# An antibody Fv against Cas2, substitution by substitution

The target, the CRISPR-associated endonuclease Cas2 from Nitrosopumilus sp.: MGQVSFFEINLSYKDINQILDDLYSNIEKTNNNKIKNIYKILDTSKDAISSSLSPSSLSQSSLSQSSPPKTSTKIKLRHDQWIKIIECCQSNEYITELLESKINFLKKYKQKAIN

The starting Fv: VH: EVQLVESGGGLVQPGGSLRLSCAASGFTYGSLHFHWVRQAPGKGLEWVGLINTNSGLTIYDPKFQDRATISADNSKNTAYLQMNSLRAEDTAVYYCARRQTQRFEYWGQGTLVTVSS VL: DIQMTQSPSSLSASVGDRVTITCRASRDIDDILNWYQQKPGKAPKVLIYYADRLKEGVPSRFSGSGSGTDYTLTISSLQPEDFATYYCLQDYNSRGTFGQGTKVEIK

Co-folded model of the target and the binder:
């Protein structure tokens, strides 16, 4: 059974950290628990990138210089959580445009699947 | 006020073990990770590993993978570093550090471990 | 594992001099590079993050630049309080790799 309200967006380590910066600033001002929960999900999700550099894969560092370990990971959140992220990141044009573009694509894909 | 306080350092014999603690206070949120960083006398900073206190995930520099264990007790807001099979080159000040987002914003004062017979 | 090569290992300079410290990463780290200052007996303090963003409260004589694999910390006019060891840190993957450090000595 599919999760109708969820969007999976592939984000780089750098993009996740920029989002975390903006969420942190909002939490300092609002102490909002929903935003804190999103922060924890994102901060933990980027560990998938960190753990892909396991010691066994890193022990072949000369080969892995040109063979990238994970540089991004899929983040699965509800649509309302993505909207909350966009609201927190409004002053960051790069992140706002990135997320809105990816969400608009996913909305069009879901609409085609329904029709 | 955000604080990190390391403890558990001291004199240890070669081949011995140690267990360091890092007590955190004043954190309301922020990065979920505790990091251990060490510095041998007169030498540079060396990352040892991390724990994500939300998931329990640990990641180690390969140099320490087989003899270091990082753990946490969330009820005490404390992280631990257990190191075994200590050698003279493990003599260092051991810091714990936490990030505000993607930078090490918060550091403890460090605890000195001396490995000597 | 990402290797960071920092140079020089030490330097001596006069108050007012322009000081430049470089770090090279073994691979592209997408500007996720921080600069730290450490004074004797103290924990490191962050100066610059994301290669070129000055942390609030850090004097404007400090600046960072670079991209890809090559990064630079510049002190435009060295002050007596800038005697310290400086480290770059890649943070591309949470696992943190420090450069070996640059000791800045005031003549």
């Amino acid at each position: 059974m599919g999760q109708v309200s969820f969007f999976e967006i592939n984000l780089s380590y750098k993009d996740i950290n920029q989002i975390l910066d903006d969420l942190y600033s909002n939490i300092e001002k609002t102490n909002n628990n929903k935003i804190k929960n999103i922060y924890k999900i994102l901060d933990t999700s980027k560990d998938a990138i960190s753990s892909s550099l396991s010691p066994s894969s890193l022990s072949q560092s000369s080969l892995s210089q040109s063979s990238p370990p994970k540089t991004s990971t899929k983040i699965k959140l509800r649509h309302d959580q993505w909207i909350k992220i966009i609201e927190c990141c409004q002053s960051n044009e790069y992140i706002t445009e990135l997320l809105e573009s990816k969400i608009n694509f996913l909305k069009k894909y879901k609409q085609k699947a329904i029709n | 006020e955000v604080q990190l306080v390391e403890s558990g350092g001291g004199l240890v014999q070669p081949g011995g073990s140690l267990r360091l603690s890092c007590a955190a206070s004043g954190f309301t949120y922020g990065s979920l990770h505790f990091h251990w960083v060490r510095q041998a006398p007169g030498k540079g900073l060396e990352w040892v590993g991390l724990i994500n206190t939300n998931s329990g995930l640990t990641i180690y520099d390969p140099k320490f993978q087989d003899r270091a264990t990082i753990s946490a007790d969330n009820s005490k807001n404390t992280a631990y570093l257990q190191m075994n099979s200590l050698r003279a080159e493990d003599t260092a000040v051991y810091y714990c550090a936490r990030r505000q987002t993607q930078r090490f914003e918060y550091w403890g004062q460090g605890t000195l471990v001396t490995v000597s017979s | 594992d990402i290797q960071m090569t920092q140079s020089p290992s030490s330097l001596s300079a006069s108050v007012g001099d322009r000081v430049t410290i470089t770090c090279r990463a073994s691979r592209d780290i997408d500007d996720i590079l921080n600069w730290y200052q450490q004074k004797p007996g103290k924990a490191p303090k962050v100066l610059i993050y994301y290669a070129d963003r000055l942390k609030e409260g850090v004097p404007s004589r400090f600046s960072g630049s670079g991209s890809g694999t090559d990064y630079t910390l510049t002190i435009s006019s060295l002050q007596p309080e800038d005697f310290a060891t400086y480290y770059c840190l890649q943070d591309y993957n949470s696992r943190g790799t420090f450069g070996q450090g640059t000791k800045v000595e005031i003549k």

The site is largely helical. The heavy chain meets the target around Asp21, Tyr24, Asp43 and Asp47, and the light chain around Tyr13, Lys14 and Ser50. Numbering runs sequentially along each chain, not by an antibody scheme. All structures and binding effects here are computed, not measured.

## Variant 1

Predicted binding by heavy-chain Y29S + light-chain Y92W trails that of the baseline, our starting design. Heavy-chain Tyr29 lies against target Tyr24, Ile27 and Lys36, and light-chain Tyr92 against target Thr71. One ring is removed and the other enlarged, but the variant has no reliable pose to show which matters.

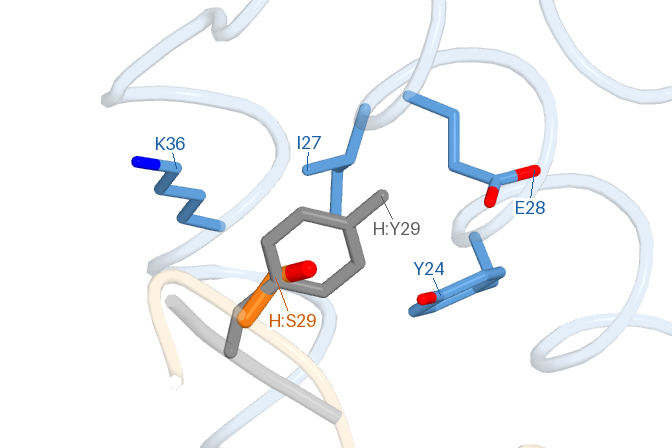
Heavy-chain Y29S near target Tyr24, Ile27 and Lys36, with the old side chain gray, the new orange and the target blue. The close-ups each come from a single predicted structure, whose polar contacts are dashed; the description keeps to bonds found in a majority of the models.

## Variant 2

With heavy-chain N52S in place, predicted binding is weaker. Asn52, in CDR-H2, hydrogen-bonds to target Asp47. Serine may be too short to do so, though the new pose is uncertain.

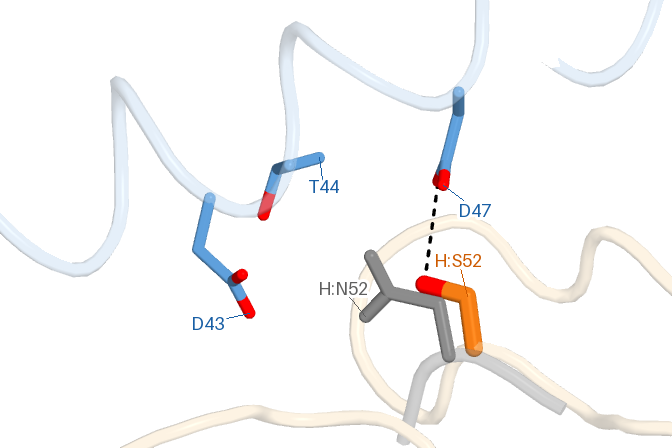
Heavy-chain N52S near target Asp43, Thr44 and Asp47.

## Variant 3

Heavy-chain Q102F + light-chain D30L is predicted to perform far worse than the baseline. Heavy-chain Gln102 rests on target Asn17, and light-chain Asp30 forms a salt bridge with target Lys14. Hydrophobic replacements plausibly suit neither polar partner, but no dependable pose emerges.

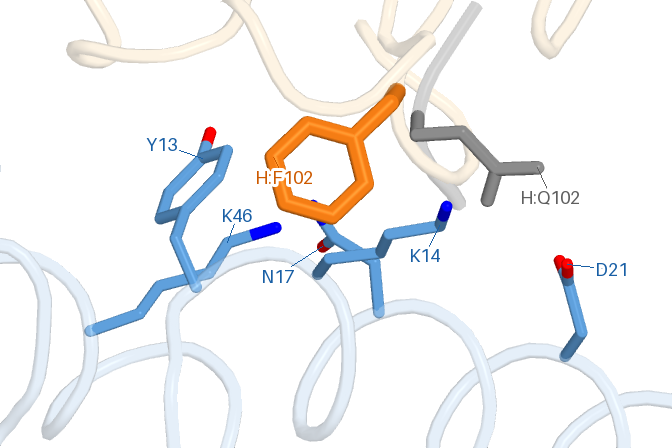
Heavy-chain Q102F, overlaid on the baseline pose, near target Asn17 and Asp21.

## Variant 4

Heavy-chain Y106Q + light-chain D31G is a keeper, with far better predicted binding, and becomes the baseline. The old residues only graze target Tyr24 and Lys14, respectively, and the new ones make no steady contact. Elsewhere, heavy-chain Asn54, Arg98 and Gln100 gain hydrogen bonds to target Lys40, Tyr24 and Tyr39, while light-chain Asp30 loses its salt bridge. The benefit may be an indirect resettling of the loops, and neither substitution can claim it alone.

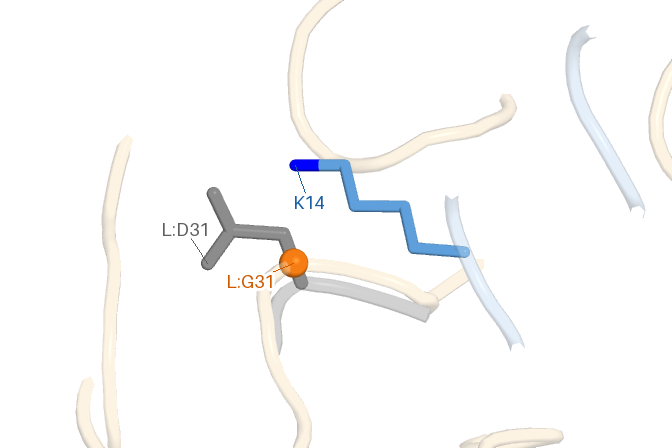
Light-chain D31G near target Lys14.

## Variant 5

In predicted binding, light-chain N93L is an improvement, and it is carried forward. Leucine keeps this CDR-L3 position's backbone hydrogen bond to target Ser50 and its contact with Leu53, and adds packing against target Tyr13 and Thr71. A nonpolar side chain apparently fills this niche better than an amide.

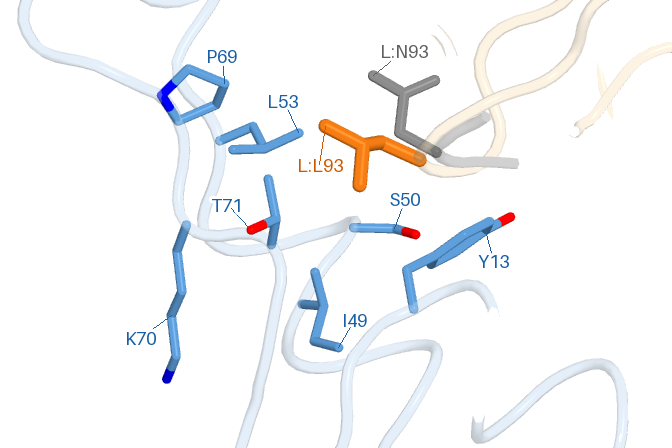
Light-chain N93L among target Tyr13, Ser50, Leu53 and Thr71.

## Variant 6

Heavy-chain Y29M + light-chain S94V is expected to leave the Fv far less able to bind. Heavy-chain Tyr29 covers target Ile27, Lys36 and Lys40, while light-chain Ser94 hydrogen-bonds to target Tyr13 and Ser50. Valine has no hydroxyl to offer them, a plausible cost, but the pose is unreliable and the substitutions cannot be separated.

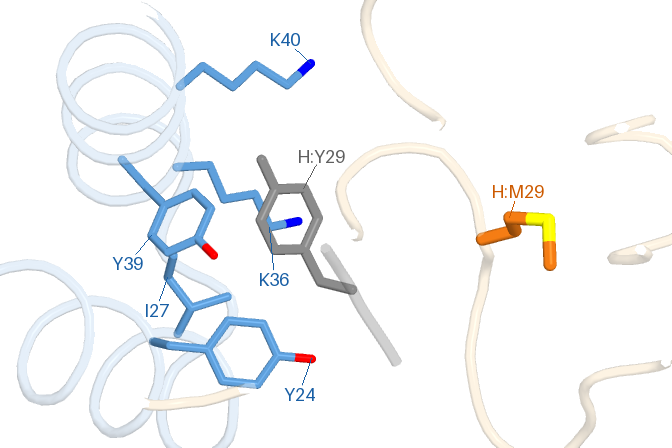
Heavy-chain Y29M, overlaid on the baseline pose, near target Tyr24, Ile27, Lys36 and Lys40.

## Variant 7

Predicted binding by light-chain R95L resembles that of the baseline, which stays. Leucine still touches target Leu53 but gives up arginine's contact with Leu58 and its hydrogen bond to the Ser50 backbone. Those interactions seem dispensable.

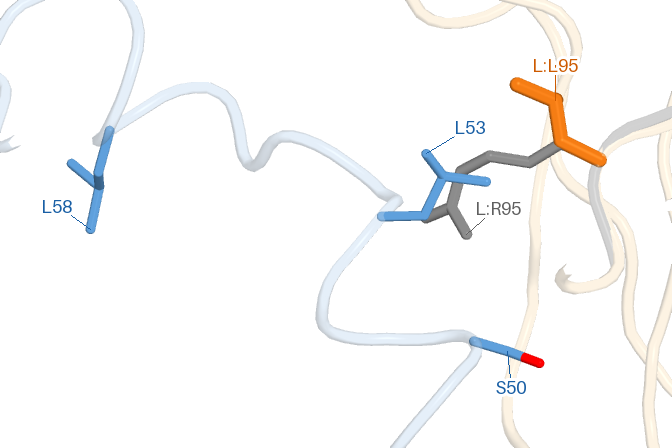
Light-chain R95L near target Ser50, Leu53 and Leu58.

## Variant 8

With heavy-chain R103Q in place, predicted binding is about the same, and the baseline stands. Both residues hydrogen-bond to target Asp21 through their backbone, so arginine's charge and packing appear to add little.

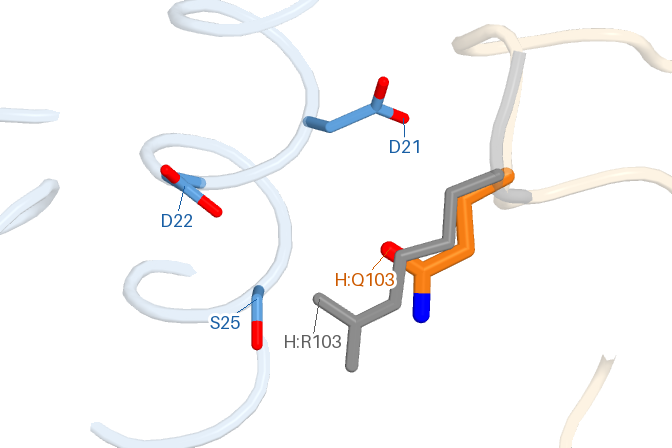
Heavy-chain R103Q near target Asp21, Asp22 and Ser25.

## Variant 9

Heavy-chain Y29S + T101S is predicted to perform on a par with the baseline and is not kept. Ser29 trades the ring's packing for a hydrogen bond to target Glu28, and Ser101 retains threonine's hydrogen bond to target Asp21. In this background, Tyr29 is evidently replaceable.

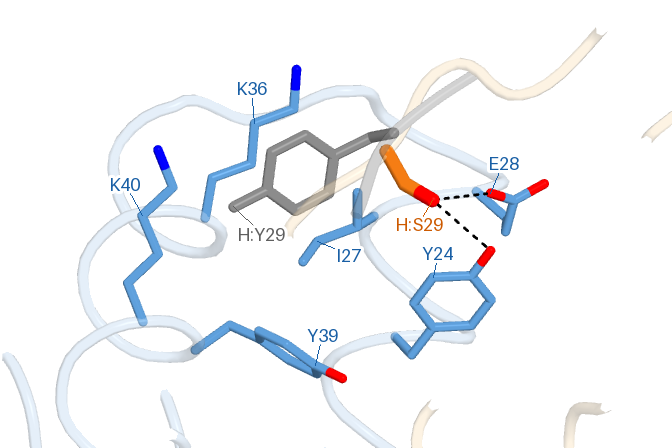
Heavy-chain Y29S near target Tyr24, Ile27, Glu28 and Lys36.

## Variant 10

Heavy-chain R103D + F104R + light-chain G31D is a keeper, predicted to bind better, and becomes the baseline. Like the phenylalanine it replaces, heavy-chain Arg104 lies against target Tyr24, but it also hydrogen-bonds to Ser25 and forms a salt bridge with Glu28. Heavy-chain Asp103 makes no steady contact, losing arginine's hold on target Asp21. Light-chain Asp31, the original residue restored, now pairs with target Lys14. The two new salt bridges are a likely explanation, though neither is tested alone.

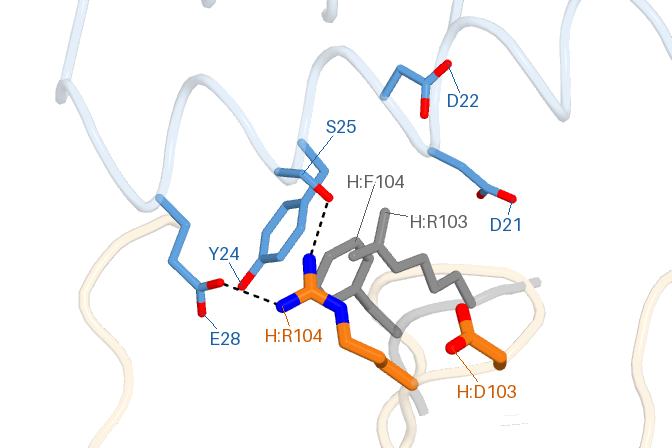
Heavy-chain R103D + F104R near target Asp21, Tyr24, Ser25 and Glu28.

## Variant 11

In predicted binding, heavy-chain L57F + light-chain Y50R + Y92H is a step backward. Heavy-chain Phe57 extends leucine's contact from target Asp47 to Ser50 and Ser51. Light-chain Arg50 forms a salt bridge with target Asp21 but forfeits tyrosine's hydrogen bonds to Asn17 and Gln18, and light-chain His92 loses touch with target Thr71. One charge pair may not repay that lost network.

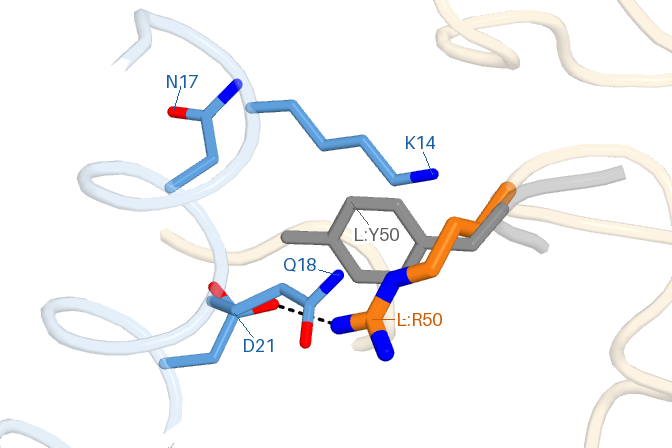
Light-chain Y50R near target Lys14, Asn17, Gln18 and Asp21.

## Variant 12

Heavy-chain R98G + light-chain I32L + D91I is expected to leave the Fv less able to bind. Light-chain Leu32 still sits against target Tyr13 and Lys14, and the other two positions have little target contact before or after. These contacts do not explain the loss; altered loop support might.

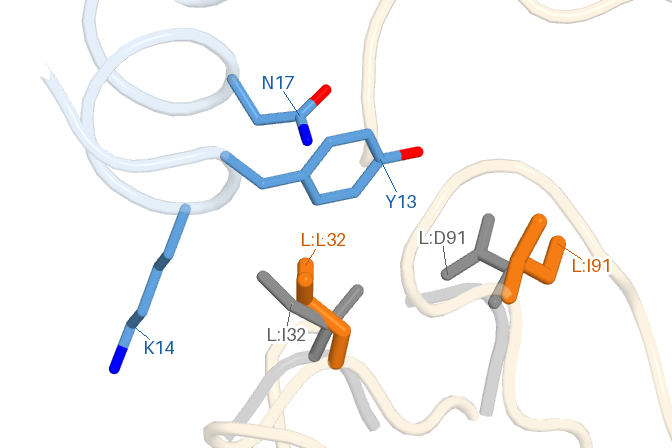
Light-chain I32L + D91I near target Tyr13, Lys14 and Asn17.

## Variant 13

Predicted binding by heavy-chain I59V + Q102D + light-chain D91N trails that of the baseline. Heavy-chain Asp102 loses glutamine's hydrogen bonds to target Asn17 and Asp21, and puts a negative charge near the latter. That may outweigh the new backbone hydrogen bond from light-chain Asn91 to target Tyr13. Heavy-chain Val59 gives up only a marginal contact with target Ser50.

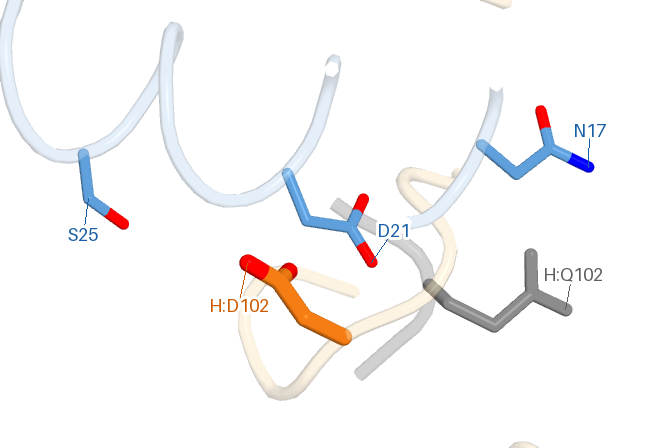
Heavy-chain Q102D near target Asn17, Asp21 and Ser25.

## Variant 14

With light-chain Y50F in place, predicted binding is weaker. The CDR-L2 ring stays against target Asn17, Gln18 and Asp21, but its hydrogen bonds to them vanish. Only a hydroxyl has been removed, which argues that this patch wants a polar partner as well as a ring.

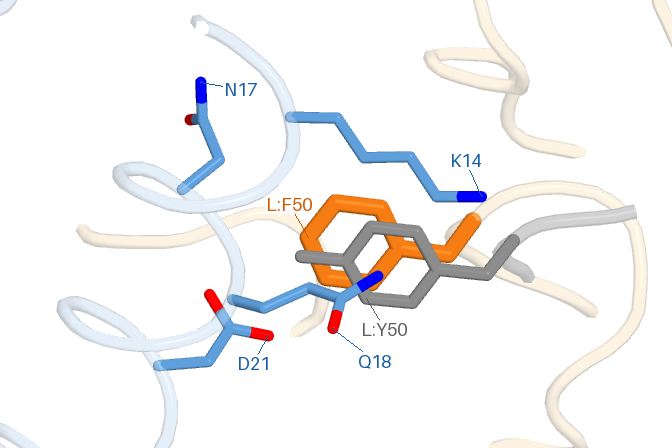
Light-chain Y50F near target Asn17, Gln18 and Asp21.

## Variant 15

Heavy-chain L57Y + light-chain I32F + Y50N is predicted to perform worse than the baseline. Heavy-chain Tyr57 adds a hydrogen bond to the target Ser51 backbone, and light-chain Phe32 extends its packing to target Asn17. Light-chain Asn50, however, makes no steady contact, suggesting that polarity without tyrosine's reach is not enough.

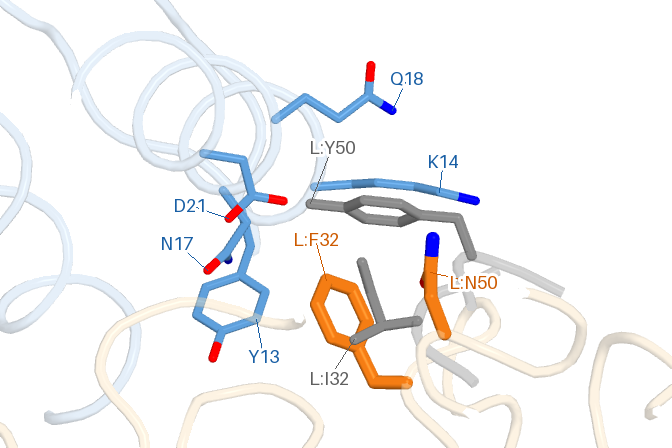
Light-chain I32F + Y50N near target Tyr13, Lys14, Asn17, Gln18 and Asp21.

## Variant 16

Heavy-chain L57F alone brings no predicted gain or loss, and the baseline stays. The ring again spreads from target Asp47 onto Ser50 and Ser51, without evident benefit. This points to the light-chain substitutions as the trouble in variant 11.

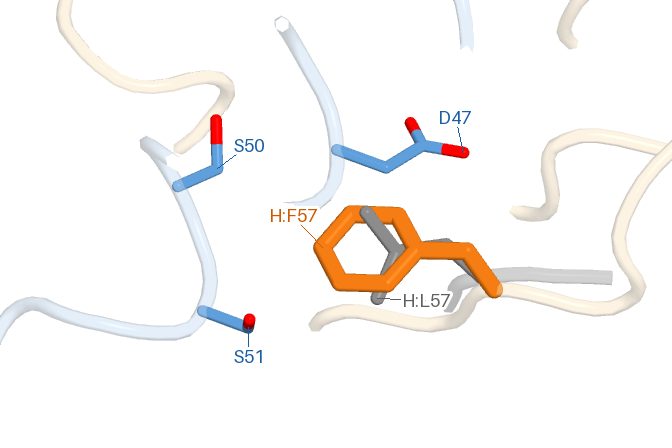
Heavy-chain L57F near target Asp47, Ser50 and Ser51.

## The resulting design

The best design is variant 10: VH: EVQLVESGGGLVQPGGSLRLSCAASGFTYGSLHFHWVRQAPGKGLEWVGLINTNSGLTIYDPKFQDRATISADNSKNTAYLQMNSLRAEDTAVYYCARRQTQDREQWGQGTLVTVSS VL: DIQMTQSPSSLSASVGDRVTITCRASRDIDDILNWYQQKPGKAPKVLIYYADRLKEGVPSRFSGSGSGTDYTLTISSLQPEDFATYYCLQDYLSRGTFGQGTKVEIK

It carries heavy-chain R103D + F104R + Y106Q and light-chain N93L. Its interface is modelled with confidence, and its predicted binding is far better than the starting Fv's.

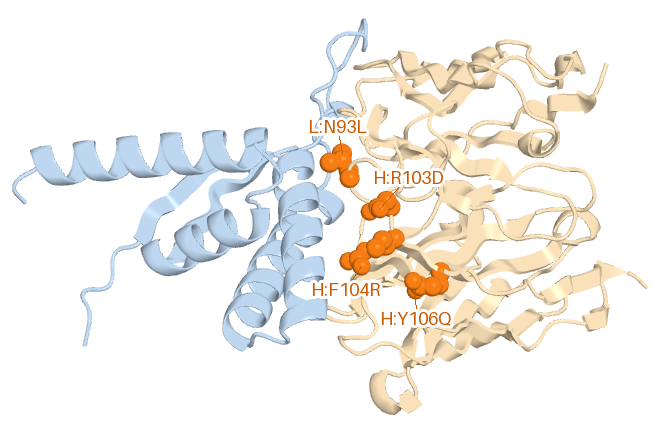
The final complex, with the target pale blue, the Fv pale orange and side chains that differ from the start as orange spheres.

## What this target wants

Single substitutions give the clearest lessons. The predictions favor tyrosine at light-chain 50, hydrogen-bonding around target Asn17, Gln18 and Asp21; leucine at light-chain 93, against target Tyr13 and Thr71; and asparagine over serine at heavy-chain 52, facing target Asp47.

Less directly, they favor complementary charges, with heavy-chain Arg104 at target Glu28 and light-chain Asp31 at target Lys14. They also support keeping heavy-chain Gln106 and the hydrogen bonds of heavy-chain Gln102 and light-chain Ser94. Heavy-chain 29, 57 and 103 and light-chain 95 show some latitude.

The modelled results argue against stripping hydrogen-bonding groups from the polar patches, and against adding bulk merely to touch more of the target.